# Substitutions in a minibinder against a TRASH domain-containing protein

The target is a TRASH domain-containing protein from Verrucomicrobiota.

Target sequence: MKHEPHPQTIMKVICLTTFAVVMTFTSALCDSVNTACPVKGRPADGRIAVPVKIAFCCQQCVDKFEKSPISFLSKVAKAPRGQCPVSGRRISKASTVLISVAVCCNGCKGKVEAEPREYLARIAKRKTGS

Starting binder sequence: GSEILRELRDLAQRFAEMYDGVSVEVELKRYDNGNPFYKIRLYVKDEDRAEELVDRLGMFLAPFLRERGLKNVIVRIVPQ

Structure prediction before any mutation:
Amino acid sequence: MKHEPHPQTIMKVICLTTFAVVMTFTSALCDSVNTACPVKGRPADGRIAVPVKIAFCCQQCVDKFEKSPISFLSKVAKAPRGQCPVSGRRISKASTVLISVAVCCNGCKGKVEAEPREYLARIAKRKTGS
Amino acid sequence: GSEILRELRDLAQRFAEMYDGVSVEVELKRYDNGNPFYKIRLYVKDEDRAEELVDRLGMFLAPFLRERGLKNVIVRIVPQ
Repeated sequence: MKHEPHPQTIMKVICLTTFAVVMTFTSALCDSVNTACPVKGRPADGRIAVPVKIAFCCQQCVDKFEKSPISFLSKVAKAPRGQCPVSGRRISKASTVLISVAVCCNGCKGKVEAEPREYLARIAKRKTGS
Repeated sequence: GSEILRELRDLAQRFAEMYDGVSVEVELKRYDNGNPFYKIRLYVKDEDRAEELVDRLGMFLAPFLRERGLKNVIVRIVPQ
């Protein structure tokens, strides 16, 4: 008798249908460097993406960064200007990468654009604090 | 997924066509942790313009990234 409530049976079918058709959790599975807005801490839903440049000393360092950008964010945020965050060497001819930082609103976009290193630091701190 | 890749590729190609000596490739790749990202290789003959072109590409792509909610995009400048 308890297995007869059509809402529960329909929910099982609906869950499967919803899972197959409606559930596009690509944003949760397709992580950028951040899932929470680095300005406000609220979920970044991708409505506002801020391009941020990072300079490296060579293409090999770019290759290392691309494999796991999150693992280098602390170094990126802390590296002195003109220094490669991967190798620690001075950058004479930059190999440049553009990454996308997600925020939750236009005001947050402006803040990240003005101080990209500070907000990359907050992203890095959030990942290590978790 | 494949439709977003086609749209991003088309948009990036339109950007590249605005400048002499610029070409572009767009791929869907994965980080070491398995999560996907879109990689844009921007080939630039004039390396002195590379940093400027990265900035312009970022501004050009920003509306599309916002509209599609794309957070997993990396642009790489490749000197020719």

All structures and binding outcomes here are computed predictions rather than measurements.

## 1. E51L

Does the E51L variant bind the target more tightly than the starting design? No, it is predicted to bind less tightly. E51, in the binder's second helix, forms a salt bridge with target K53. Leucine has no charge to offer, which may explain the drop. The starting sequence remains the working design.

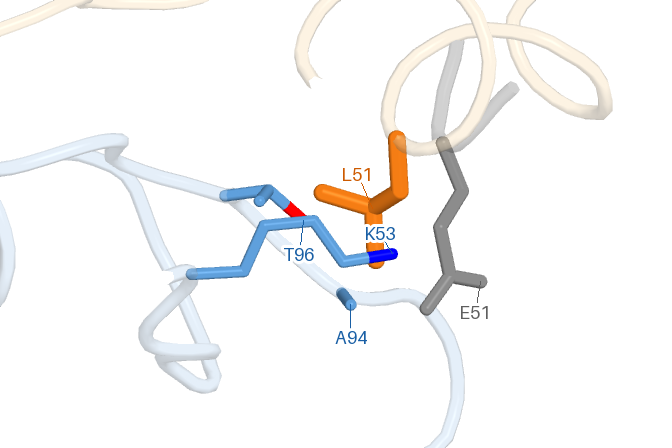
E51L overlaid on the earlier pose near target K53, A94 and T96, with the old side chain gray, the new one orange and target residues blue. Dashes in these pictures mark polar contacts in a single prediction; the text goes by what most predictions agree on, which may be fewer bonds.

## 2. N35G+P36D

Would N35G+P36D bind better or worse than the working design? Worse; predicted binding drops. In the binder's second strand, N35 hydrogen-bonds to target D31, while P36 has no lasting contact. Glycine removes the bonding side chain, and aspartate may repel D31, but their effects cannot be separated.

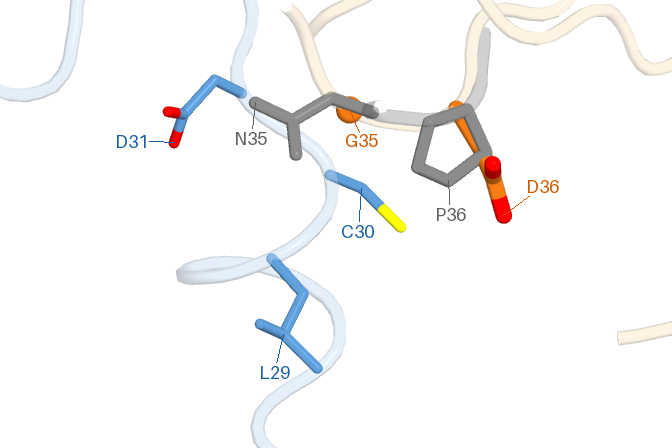
N35G+P36D overlaid on the earlier pose, with target L29, C30 and D31.

## 3. V75W

Is V75W positive, negative or null for affinity? Negative, by the prediction. V75, in the binder's third strand, pairs backbone to backbone with target L98 and rests against it. Tryptophan's broad ring system is probably too bulky for such closely paired strands.

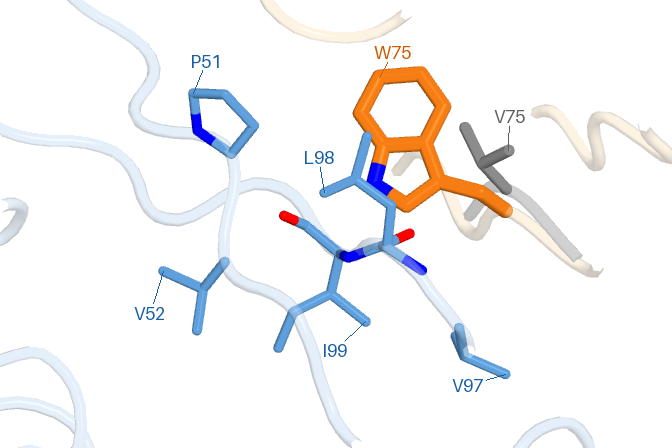
V75W overlaid on the earlier pose, with target P51, V52 and V97 to I99.

## 4. R76K

Is complex formation favored or disfavored by R76K? Disfavored, as modelled. From the binder's third strand, R76 reaches a target helix, hydrogen-bonding to Q59, lying against V62 and forming salt bridges with D63 and E66. Lysine keeps the charge, so arginine's reach and forked, hydrogen-bonding tip probably matter too.

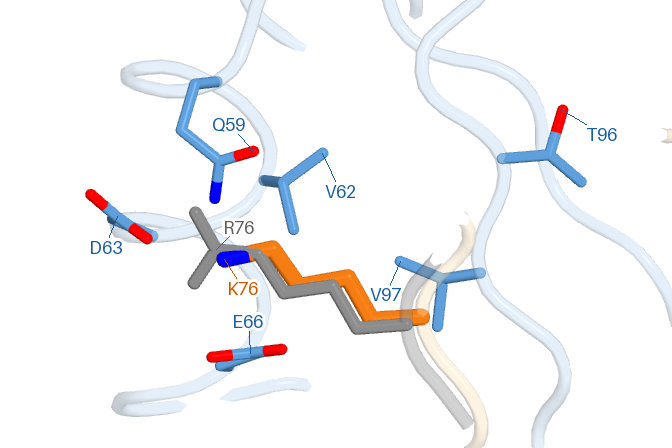
R76K beside target Q59, V62, D63 and E66.

## 5. E47P

Does E47P tighten binding? No, predicted binding is about as tight as before. E47, in the binder's second helix, forms a salt bridge with target K93. With proline, the binder shifts and this position has no consistent contact, suggesting that the bridge is dispensable. The substitution is not carried forward.

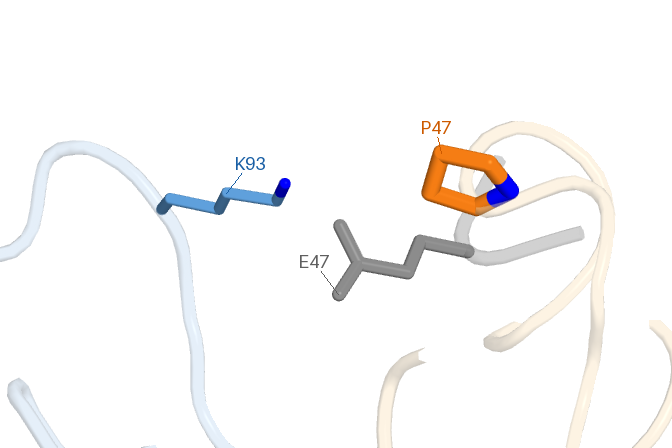
E47P beside target K93.

## 6. N72L+V75M

Suppose you are deciding whether to order N72L+V75M: does it bind the target better or worse than the working design? Worse, in the prediction. Binder loop residue N72 hydrogen-bonds to the backbone of target S32, which a leucine side chain cannot do. Methionine replaces the compact V75 with a long, flexible chain beside target L98. Either change could be responsible.

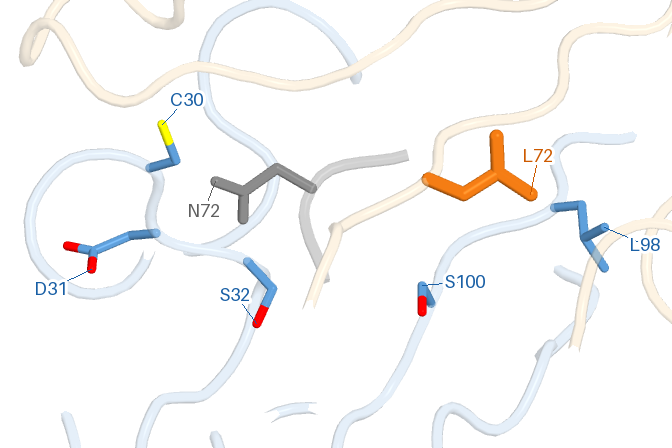
N72L overlaid on the earlier pose, with target C30, D31 and S32.

## 7. V75F

How does V75F rate for affinity? Its predicted effect is negative. Like tryptophan, phenylalanine puts an aromatic ring where the binder's valine meets target L98. Hydrophobicity alone seems insufficient, and a rigid ring may interfere with the backbone pairing.

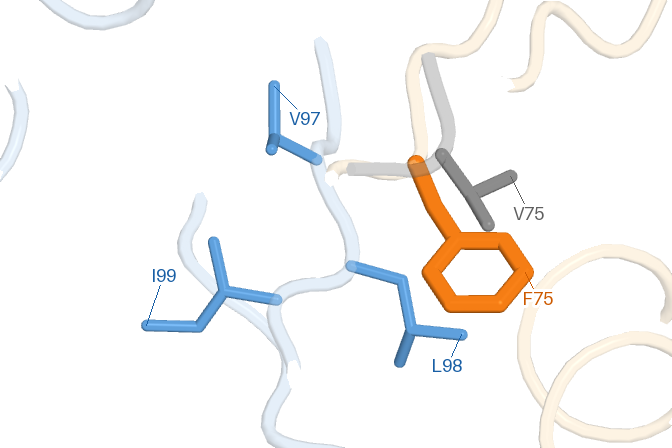
V75F overlaid on the earlier pose, with target V97, L98 and I99.

## 8. R66W+R76Y

Does R66W+R76Y favor or disfavor the complex? It is computed to disfavor it. R66, in the binder's second helix, leans on target R47, and binder R76 pairs with target D63 and E66. Tyrosine cannot keep those salt bridges, a plausible cost, though the tryptophan may also contribute.

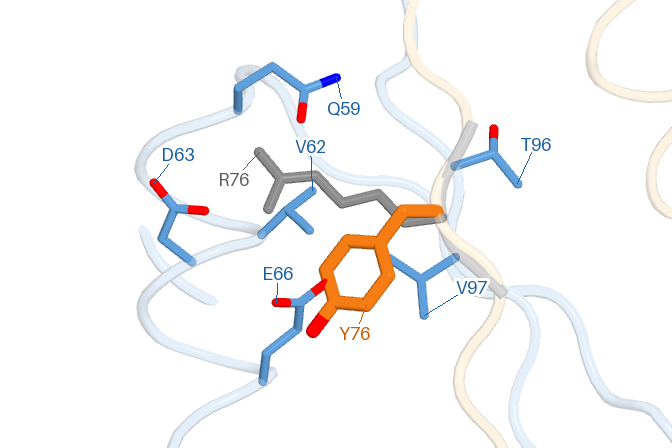
R76Y overlaid on the earlier pose, with target Q59, V62, D63 and E66.

## 9. D55W

Does the D55W variant hold the target more tightly? No, less tightly, as modelled. D55, in the binder's second helix, sits against target K53 and, like binder E51, forms a salt bridge with it. Tryptophan trades that bridge for bulk, which apparently suits the lysine less well.

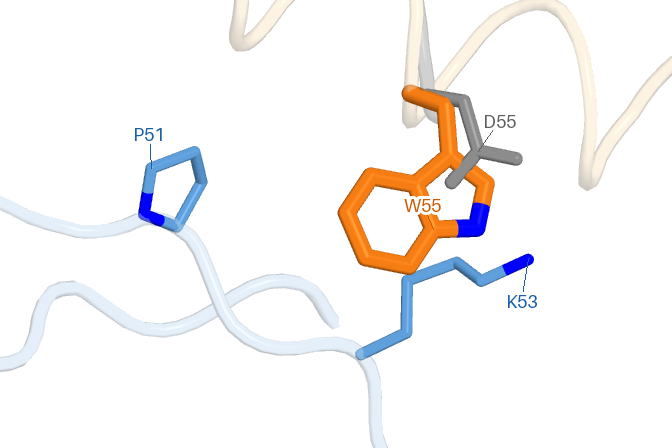
D55W overlaid on the earlier pose, with target P51 and K53.

## 10. P36E+R66E

If you ordered P36E+R66E, should you expect better or worse binding? Worse; predicted binding falls. Binder P36 has no stable contact to lose, while binder R66 touches target R47. Glutamate might seem a natural partner for that arginine, so the contacts do not explain this result.

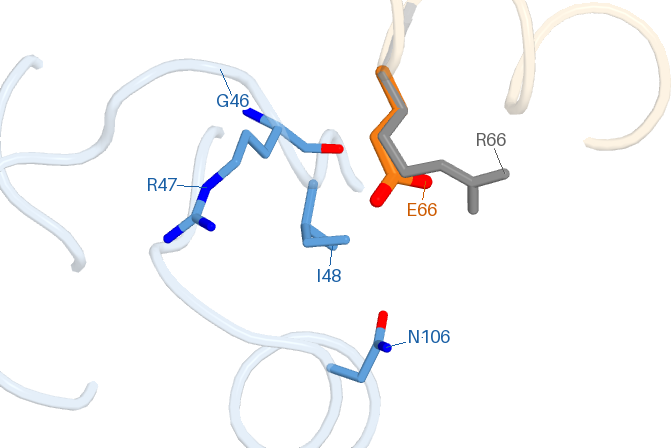
R66E overlaid on the earlier pose, with target G46, R47, I48 and N106.

## 11. N35V+E51Q

Is the effect of N35V+E51Q on affinity positive, negative or null? It is expected to be negative. Valine cannot reproduce the hydrogen bond from binder N35 to target D31. Glutamine keeps the shape of binder E51 but lacks its charge for target K53. Either loss may matter, and the working design is still the starting sequence.

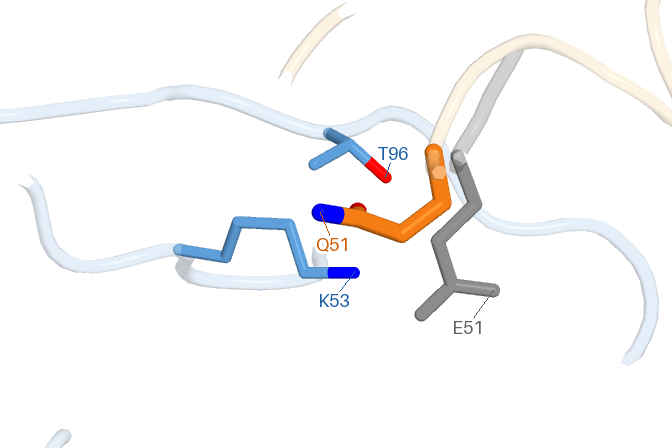
E51Q overlaid on the earlier pose, with target K53 and T96.

## 12. Y31M+V54I

Is complex formation favored or disfavored by Y31M+V54I? Strongly favored, in the prediction, and this becomes the working design. In the binder's first strand, M31 lies against target K67 and P69, as tyrosine does. In its second helix, I54 keeps valine's contact with target L98 but loses the one with K53.

The binder also shifts, bringing its F37 against target E66 and its E51 against target T96. The gain may come from this better overall seating, and neither substitution can be credited alone.

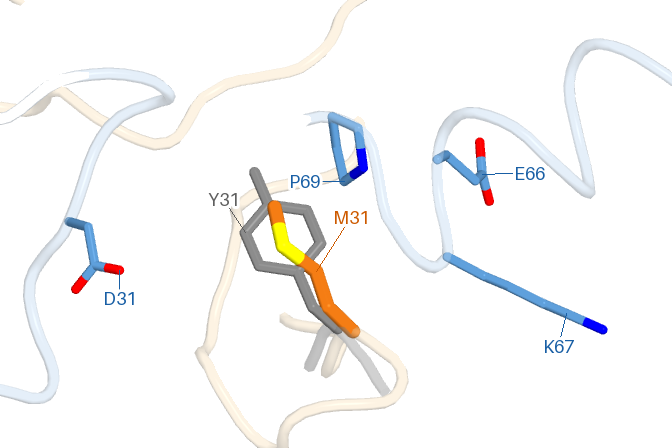
Y31M beside target D31, E66, K67 and P69.

## 13. K39L+R76E

Does K39L+R76E bind more tightly than the new working design? No, it is predicted to bind far less tightly. K39, in the binder's second strand, forms a salt bridge with target E66, and binder R76 engages target D63 and E66. The variant removes both positive charges and adds a negative one, probably turning attraction to this acidic patch into repulsion.

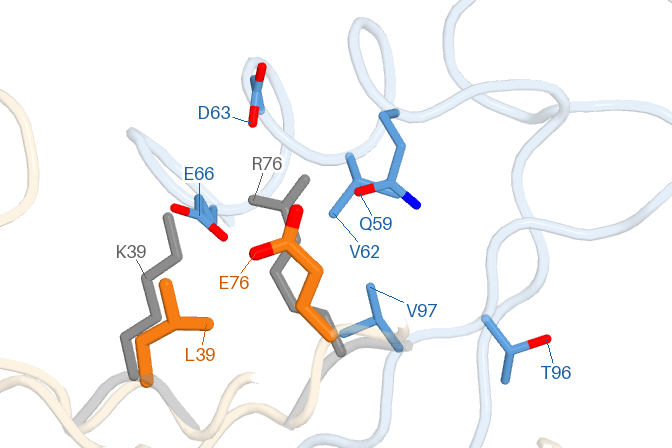
K39L+R76E overlaid on the earlier pose, with target Q59, V62, D63 and E66.

## 14. I54L

Does the I54L variant bind the target better or worse? Worse, as computed, so I54 stays. Both side chains reach from the binder's second helix to target L98, leaving the difference unexplained by contacts alone. Isoleucine branches closer to the backbone, and that shape may fit more snugly.

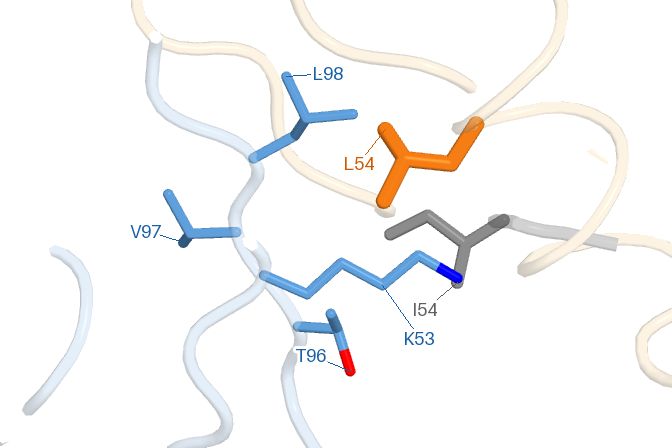
I54L beside target K53, T96, V97 and L98.

## 15. G69Y+I77Y

How should G69Y+I77Y be rated for affinity? Strongly negative, by the prediction. Binder G69 lies in a loop without a regular target partner. Binder I77, in the third strand, uses its backbone to hydrogen-bond with target Q59 and T96. A ring at 77 could disturb that pairing, or replacing glycine could strain the loop.

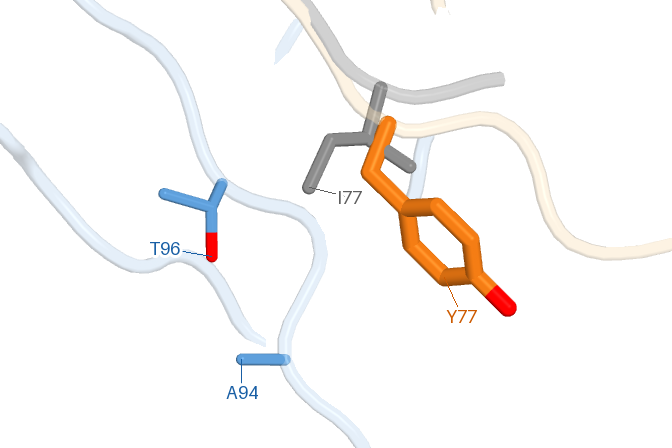
I77Y beside target A94 and T96.

## 16. R76W

Does R76W favor or disfavor complex formation? It heavily disfavors the modelled complex. Tryptophan could in principle cover target V62, but it cannot replace arginine's salt bridges to target D63 and E66. Together with R76K, this suggests that the site needs both arginine's charge and its geometry.

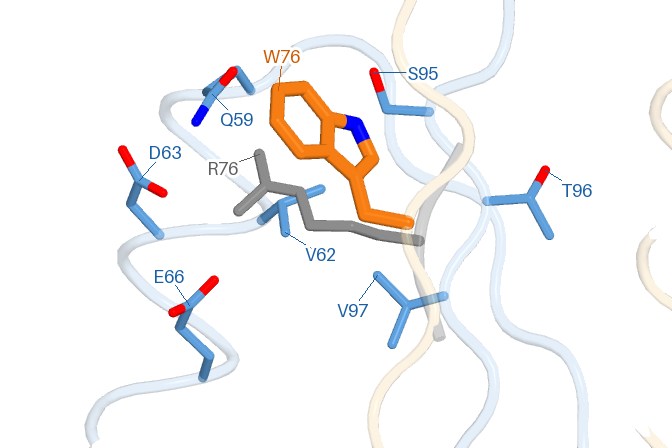
R76W beside target Q59, V62, D63 and E66.

## 17. V75I

Does the V75I variant bind more tightly than the working design? Yes, it is predicted to, and the substitution is carried forward. Binder I75 keeps both the backbone hydrogen bonding and the packing with target L98. Isoleucine shares valine's strand-friendly β-branching and adds one carbon, probably filling a little more space without the crowding of a ring.

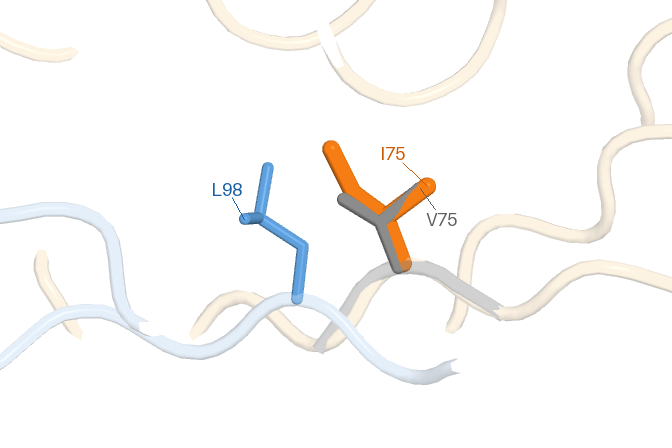
V75I beside target L98.

## 18. K71A

Would the K71A variant bind better or worse? Better; predicted binding improves, and the substitution is kept. Binder loop residue K71 rests against target G46, whereas alanine only grazes target D31, S32, G46, S100 and A102. No firm new contact explains the gain, though shedding a long, charged side chain may help the loop settle.

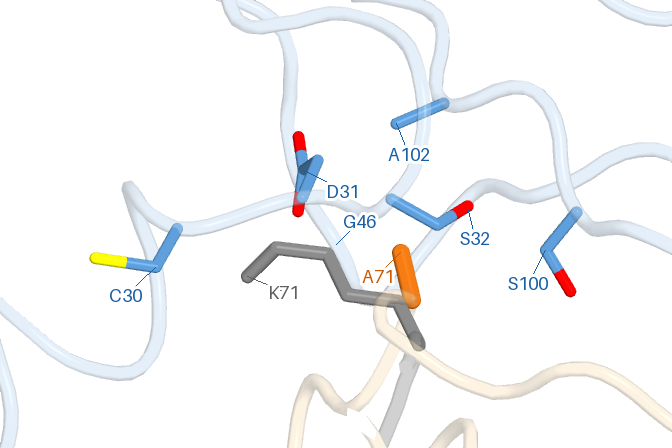
K71A beside target D31, S32, G46, S100 and A102.

## The resulting design

The best design overall carries Y31M+V54I+K71A+V75I and is predicted to bind far better than the start, with a confidently modelled interface.

Final binder sequence: GSEILRELRDLAQRFAEMYDGVSVEVELKRMDNGNPFYKIRLYVKDEDRAEELIDRLGMFLAPFLRERGLANVIIRIVPQ

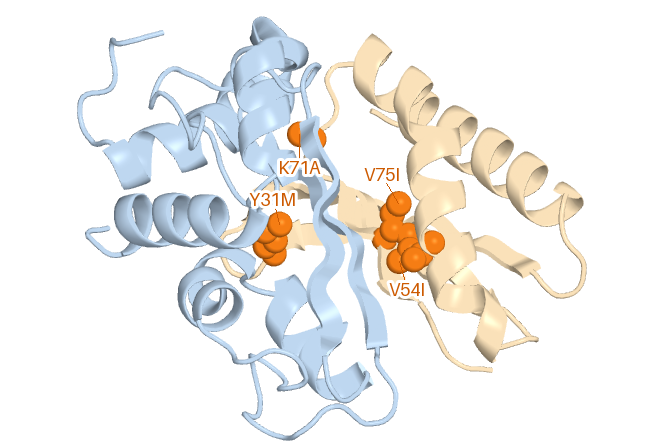
The final complex, with the target pale blue, the binder pale orange and side chains that differ from the start as orange spheres.

## What this target wants from a binder

The predictions favor a binder strand paired with the target's, with binder positions 75 and 77 bonding to the backbone of target L98 and T96. Around target L98, they favor medium-sized, β-branched hydrophobic side chains: isoleucine is the best residue tried at binder position 75 and outperforms leucine at 54.

They also favor complementary charges around this core. Binder R76 and K39 face the target's acidic helix, and every variant that replaces R76 fares worse, even with lysine. Binder E51 and D55 appear best kept acidic for target K53, while the bridge from binder E47 to target K93 seems optional. Alanine is preferred to lysine at binder position 71, and methionine suits position 31 beside target P69, although it is tested only alongside a change at 54.

On the binder, the predictions argue against aromatic rings at 55, 75 and 76, and against removing the charges that face target K53, D63 and E66. Substitutions at binder positions 35, 36, 39, 66, 69, 72 and 77 appear only in unfavorable pairs, so they call for caution, but their individual costs remain unknown.